Scientist: The target is a bacterial EndoU nuclease domain, and its site is a patch of strands flanked by loops.

Target sequence: MKEKILQGQRKVPKNELIGGHSSTINNSNTDFAVEVLSNNADGTKNVLFTKQFSDGNISKLKKSTLFPDSWNDEQILNSILEVGNAPAISTRLRDGATWHRKIVNNVEIDVLKIGDNLSSGYPTGTKNAPRPSGF

Starting 70-residue minibinder: MKKKKKIENEEDYDEVNEEMLRLANKSPSVEALRKELKKIIDSYDPSSKPELLFIMYLLLRMRLRKEEKQ

Co-folded model of the target and the binder:
Amino acid sequence: MKEKILQGQRKVPKNELIGGHSSTINNSNTDFAVEVLSNNADGTKNVLFTKQFSDGNISKLKKSTLFPDSWNDEQILNSILEVGNAPAISTRLRDGATWHRKIVNNVEIDVLKIGDNLSSGYPTGTKNAPRPSGF
Amino acid sequence: MKKKKKIENEEDYDEVNEEMLRLANKSPSVEALRKELKKIIDSYDPSSKPELLFIMYLLLRMRLRKEEKQ
């Protein structure tokens, strides 16, 4: 849950990543190599990055949008919880997931939940971003 | 035929990215990896090269860090 949102979670048995939105994903962190593709008006960044897993394997390169550098992991997680507590905008038919969206400190954040459990949380990179697939 | 490859869609990108990833995880050294990645990139049309160079740069950088941890 926290690893998926923050540093990215390995999708076993492959070397693919799910998530990864923390500002700790940067070139000063020895587990990552990052190239900034663009900077967004809200302080978020679109990046291409790879991660080294604990077994030494290097992940497939992943595009992601990172929370602003000024946001630490605690602020990221607290903001995601705040968004997840907002009323659901829509429910995805196939699995009942709910979609929540809110602007927190100038960043538009999407949160997906299954029941009361967080499934995903990420910055959209722009205001009024398209609906997530299936919602 | 001997025509240069071109990245035209997301599937093409995923295919070459996975091939370059396999090399990064299996090549015996950073230098060997660099040579193999260069061969792949040189097989592509110039319009595709900038994107592949980003992949190569990141993989070589990560591989150097992996060797420094030894």
């Amino acid at each position: 849950m926290k690893e998926k949102i923050l540093q990215g979670q390995r999708k076993v048995p492959k070397n693919e990543l799910i998530g990864g939105h923390s500002s700790t994903i940067n070139n000063s962190n020895t587990d990552f190599a990052v190239e900034v593709l663009s900077n967004n008006a809200d302080g978020t960044k679109n990046v291409l990055f790879t991660k080294q897993f604990s077994d030494g394997n290097i992940s497939k390169l992943k595009k992601s949008t990172l929370f602003p550098d000024s946001w630490n992991d605690e602020q990221i997680l607290n903001s995601i919880l705040e968004v997840g507590n907002a009323p659901a905008i829509s429910t995805r038919l196939r699995d009942g997931a709910t979609w929540h969206r809110k602007i927190v400190n100038n960043v538009e954040i999407d949160v997906l939940k299954i029941g009361d459990n967080l499934s995903s949380g990420y910055p959209t990179g722009t205001k009024n971003a398209p609906r997530p697939s299936g919602f | 035929m001997k025509k240069k490859k071109k990245i035209e869609n997301e599937e093409d990108y995923d295919e070459v990215n996975e091939e370059m990833l396999r090399l990064a995880n299996k090549s015996p050294s950073v230098e060997a990896l660099r040579k193999e990645l260069k061969k792949i990139i040189d097989s592509y049309d110039p319009s595709s090269k900038p994107e592949l160079l980003f992949i190569m740069y990141l993989l070589l950088r990560m591989r150097l860090r992996k060797e420094e941890k030894q």

Colleague: The binder meets that site with its first and third helices. Every structure and binding outcome here is predicted, not measured.

Scientist: What's the binding outcome of Y13→F/N17→F in the binder's first helix?

Colleague: A large predicted reduction, with no reliable placement on the target. Y13 grazes target L48, and N17 rests against target K60. Either edit could be responsible.

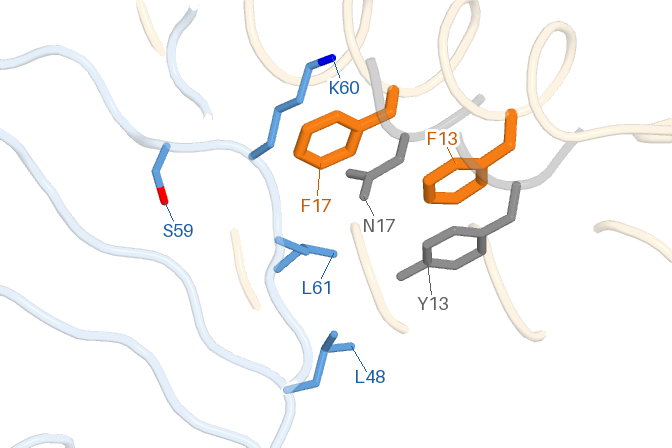
Y13→F/N17→F near target L48 and K60, with old side chains gray, new ones orange and target residues blue. Here and below, any dashes link polar atoms that lie close in one sampled model; a bond that most other predictions lack is treated as absent in the text.

Scientist: Does A24→I/N25→E hurt binding?

Colleague: Yes, it's predicted to, and the pose becomes uncertain. Binder A24 skims target I58, while N25 hydrogen-bonds to that residue's backbone. Isoleucine may crowd the spot, and glutamate lacks asparagine's hydrogen-bond donor.

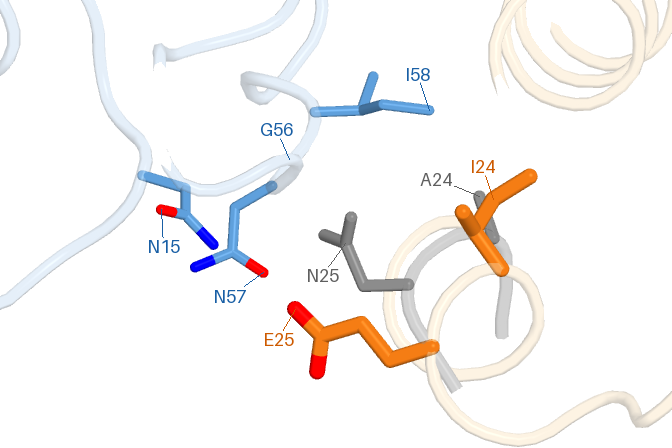
A24→I/N25→E beside target N57 and I58.

Scientist: Does the third-helix mutant F54→S/R65→H show enhanced affinity over the start?

Colleague: Yes, enhanced in the prediction, so it becomes the working design. Serine hydrogen-bonds to target E35, perhaps suiting that acid better than phenylalanine's ring. Histidine keeps arginine's bond to the target's F32 backbone and settles against T30.

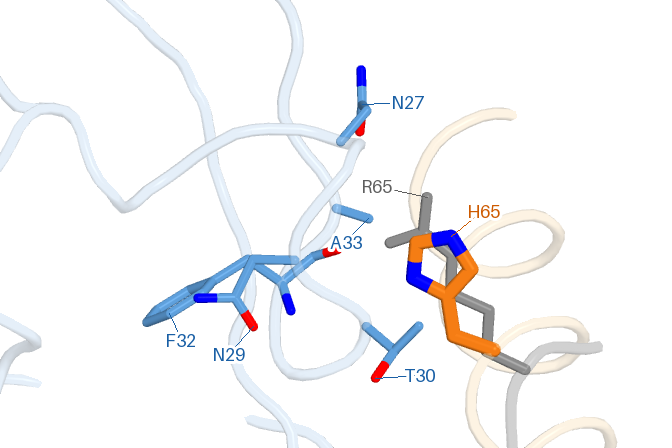
R65→H among target N27, T30 and F32.

Scientist: With Y57→E/L58→V, would the binder hold on more firmly?

Colleague: Yes, more firmly in the model, and both edits stay. Binder position 57 goes from no stable contact to brushing target E35. Valine keeps leucine's contacts with target A33, E35, L48 and L61, and trades V34 for F49 and T50. Its shorter side chain may seat the helix better on the strands.

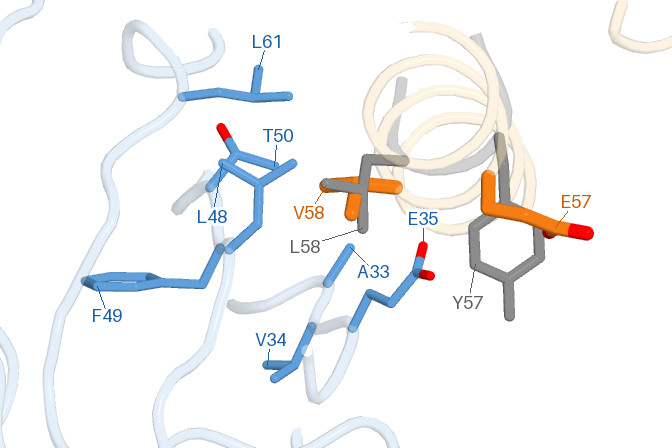
Y57→E/L58→V over target A33, E35, L48, F49 and T50.

Scientist: What's the outcome of E18→T/V58→H?

Colleague: A steep predicted drop, with no dependable pose. Threonine cannot make binder E18's salt bridge to target K60, and a larger, polar histidine probably fits valine's largely nonpolar seat poorly.

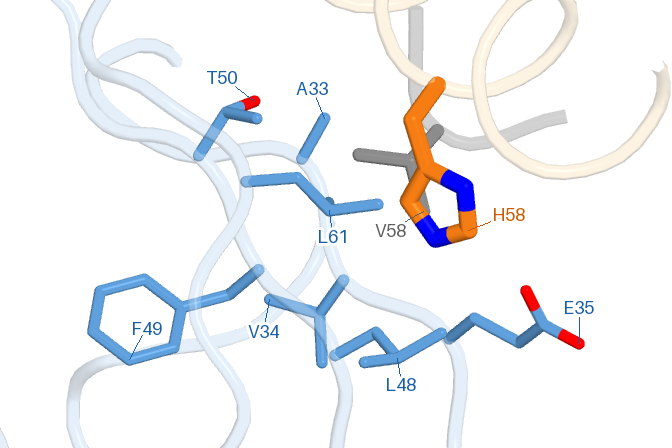
V58→H facing target A33, L48, T50 and L61.

Scientist: Does N17→S/R61→Q hurt binding?

Colleague: No, it's predicted to help, and both join the working design. Serine, like asparagine by now, only grazes target L61. Glutamine keeps arginine's packing on target N27 and A33 but loses its hydrogen bond to N27. These contacts don't explain the gain.

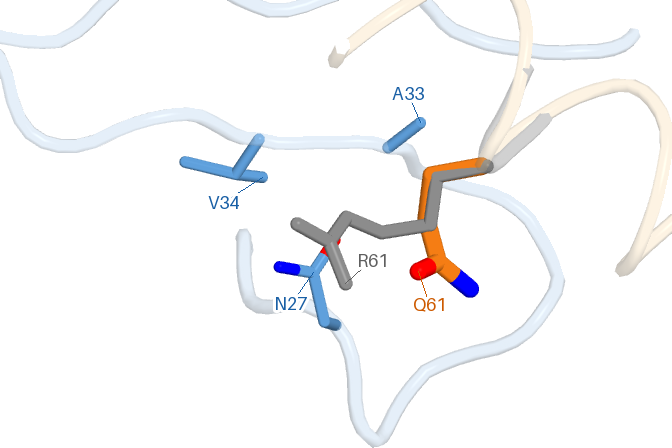
R61→Q beside target N27 and A33.

Scientist: Does L59→V/H65→Q show enhanced affinity over the working design?

Colleague: No, predicted affinity is diminished. Valine no longer reaches target L61 as leucine does. Glutamine retains histidine's bonds to the target's N27 and F32 backbone, but loses the bond to T30 and the packing on N27.

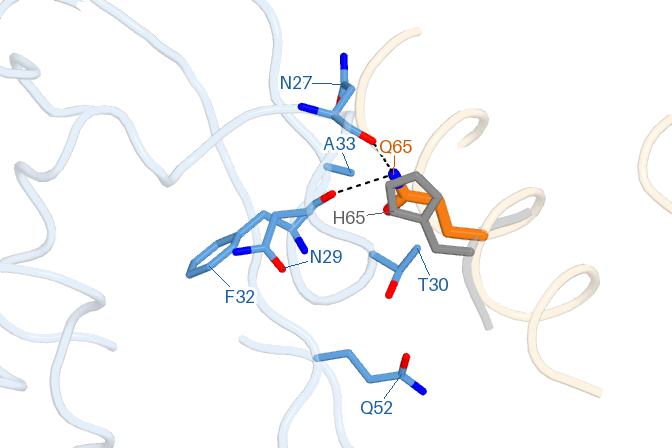
H65→Q near target N27, T30 and F32.

Scientist: Would I55→L/E57→D give a firmer hold?

Colleague: No, a looser one is expected. Either residue at binder position 55 touches target L61. But where glutamate merely brushes target E35, aspartate puts its negative charge close by, suggesting repulsion.

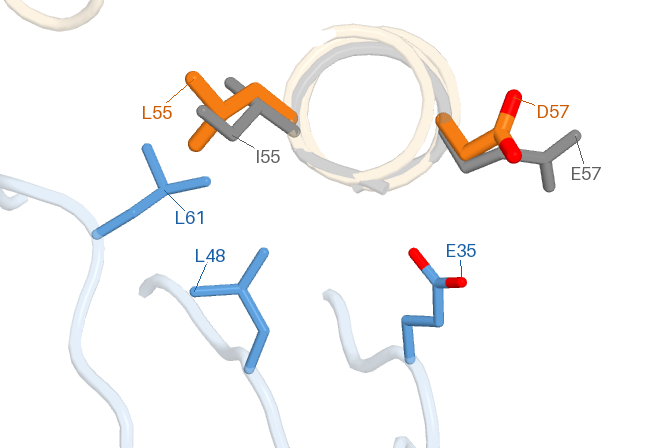
I55→L/E57→D with target E35, L48 and L61.

Scientist: What comes of K66→D/K69→W?

Colleague: A large computed reduction, and no trustworthy pose. Binder K66 hydrogen-bonds to the target's G56 backbone and leans on I58, while binder K69 pairs with target D31. Aspartate cannot donate that hydrogen bond, and tryptophan cannot form a salt bridge.

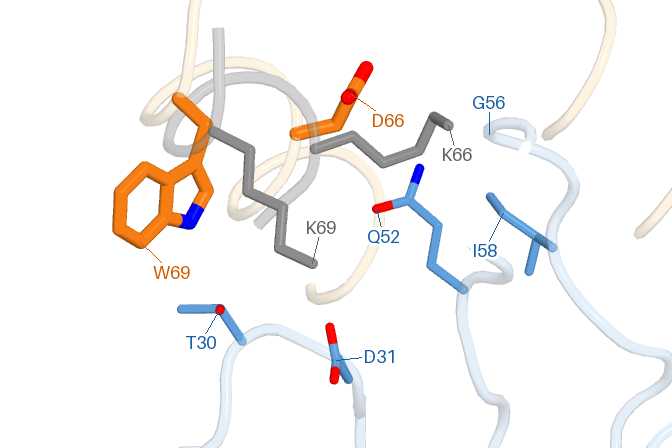
K66→D/K69→W near target D31, G56 and I58.

Scientist: Does K66→R/K69→F hurt binding?

Colleague: Yes, predicted binding suffers. Arginine preserves K66's contacts, but phenylalanine keeps only target T30, giving up Q52 and the salt bridge to D31. That points toward a need for positive charge at binder position 69.

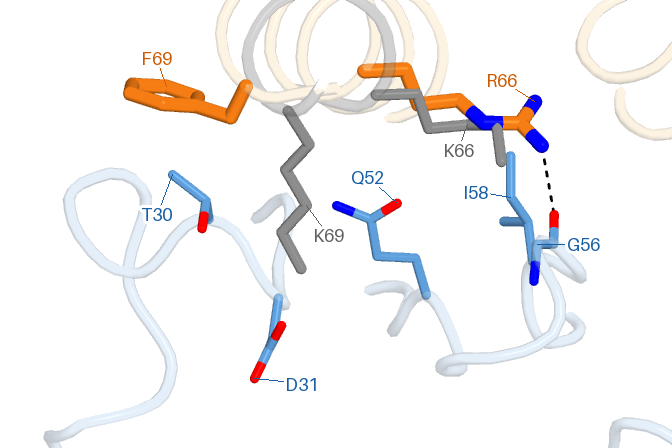
K66→R/K69→F beside target T30, D31, Q52 and G56.

Scientist: Does L21→F/V58→T enhance affinity?

Colleague: No, modelled affinity falls. Phenylalanine extends leucine's contact with target I58 to S59 and K60. Threonine, though shaped like valine, loses target E35, L48 and T50. Its hydroxyl may be unwelcome there.

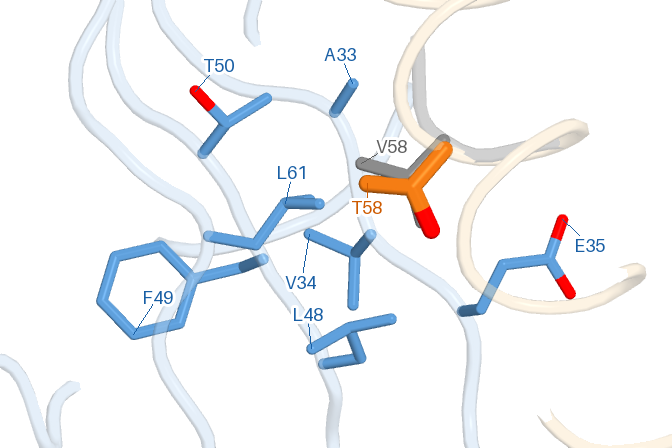
V58→T over target A33, E35, L48 and T50.

Scientist: Would the binder grip more firmly with E57→R/L59→P?

Colleague: No, far less firmly, by prediction. Arginine turns a glancing contact with target E35 into a salt bridge, but proline loses leucine's contact with target L61. Proline also disrupts helices, which probably outweighs the new charge pair.

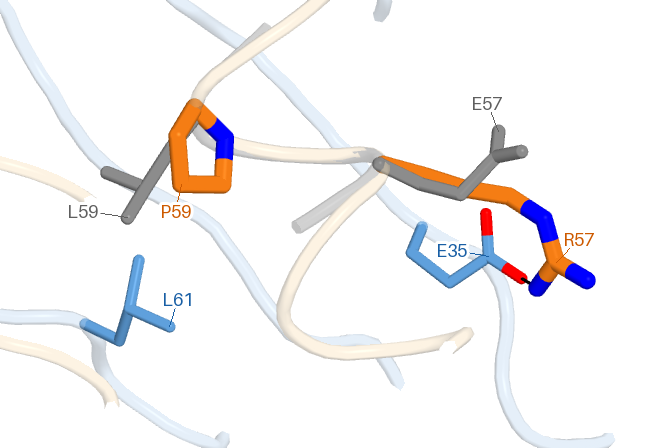
E57→R/L59→P with target E35 and L61.

Scientist: What's the binding outcome of Y13→F/K69→R?

Colleague: A predicted improvement, and both edits carry forward. Phenylalanine packs against target L48 and K63, which tyrosine only skims. Arginine keeps lysine's contacts, including the bridge to target D31, and adds hydrogen bonds to target T30's side chain and backbone. Binder S54's bond to target E35 disappears, so it seems dispensable. The result also suggests N17→F was the earlier problem, though the surrounding sequence differs.

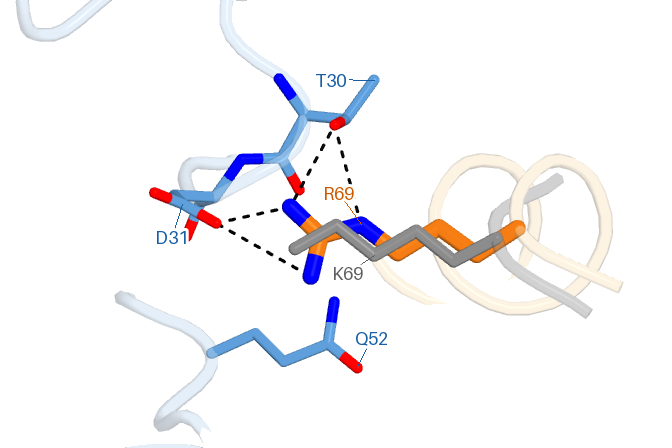
K69→R among target T30, D31 and Q52.

Scientist: Does F13→N/H65→F hurt binding?

Colleague: Yes, badly, in the prediction. Asparagine loses the ring's packing on target L48 and K63. Phenylalanine at binder position 65 touches more of the target than histidine, but cannot hydrogen-bond to the target's N27 and F32 backbone.

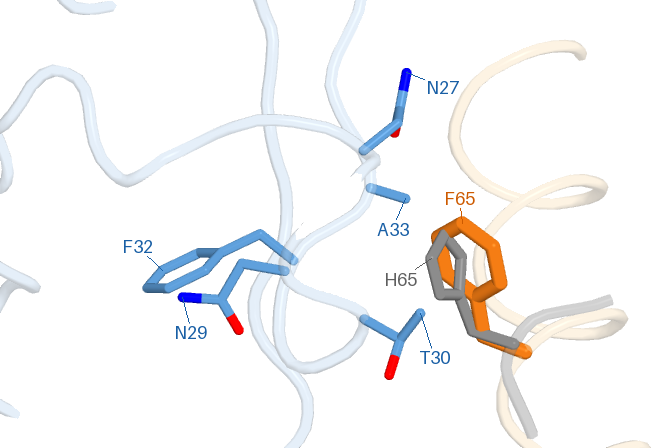
H65→F against target N27, T30, F32 and A33.

Scientist: Does F13→M/I55→V show enhanced affinity?

Colleague: No, computed affinity is lower. Methionine makes no lasting contact in phenylalanine's place, and valine keeps isoleucine's hold on target L61 but not L48. Both pull away from target L48, so being nonpolar apparently isn't enough.

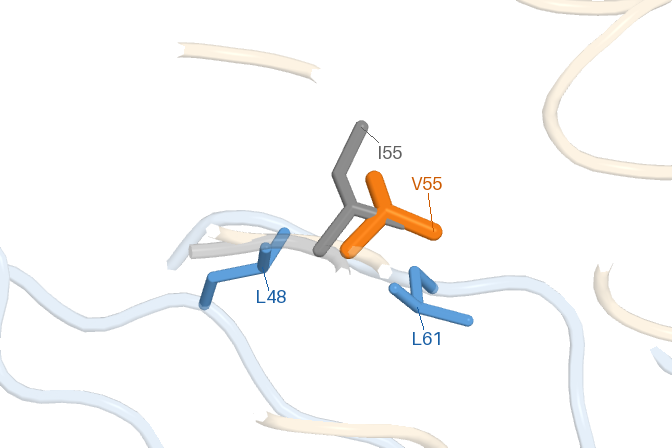
I55→V beside target L48 and L61.

Scientist: Would E51→Q/L53→H tighten the hold?

Colleague: No, it's predicted to hold about as firmly as before, so neither edit is kept. Binder E51's salt bridge to target K63 fades to a light touch, suggesting it matters little. Binder position 53 has no steady contact either way.

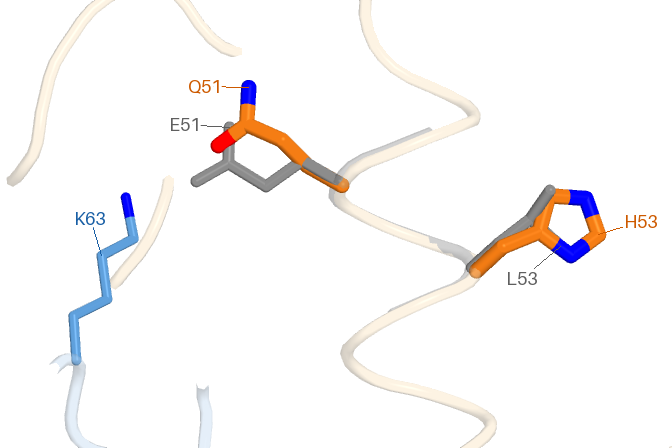
E51→Q/L53→H near target K63.

Scientist: Which design comes out best?

Colleague: The one carrying Y13→F/N17→S/F54→S/Y57→E/L58→V/R61→Q/H65 and R69, the last two from R65→H/K69→R. It is predicted to bind far better than the start, with a confidently modelled interface.

Final sequence: MKKKKKIENEEDFDEVSEEMLRLANKSPSVEALRKELKKIIDSYDPSSKPELLSIMEVLLQMRLHKEERQ

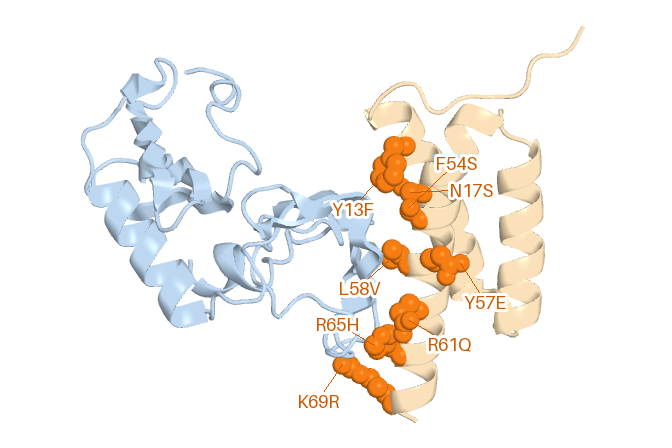
The final complex, with the target pale blue, the binder pale orange and side chains that differ from the start as orange spheres.

Scientist: So what does this target want from a binder?

Colleague: Edits come in pairs, so individual credit is inferred. On the strands, the predictions favor fitted nonpolar side chains: binder V58 over target A33, L48 and T50, binder F13 and I55 on target L48, and binder L59 on target L61. Binder M62, never varied, packs from target F32 to I58.

Along the loops, they favor polar partners: binder H65 and K66 bonding to target backbone, binder R69 engaging target T30 and D31, and binder E18 pairing with target K60. They argue against polar residues at binder position 58, aspartate at 57, proline in the third helix, and rings at 65 or 69 that give up the hydrogen bonds or charge pairing those positions provide.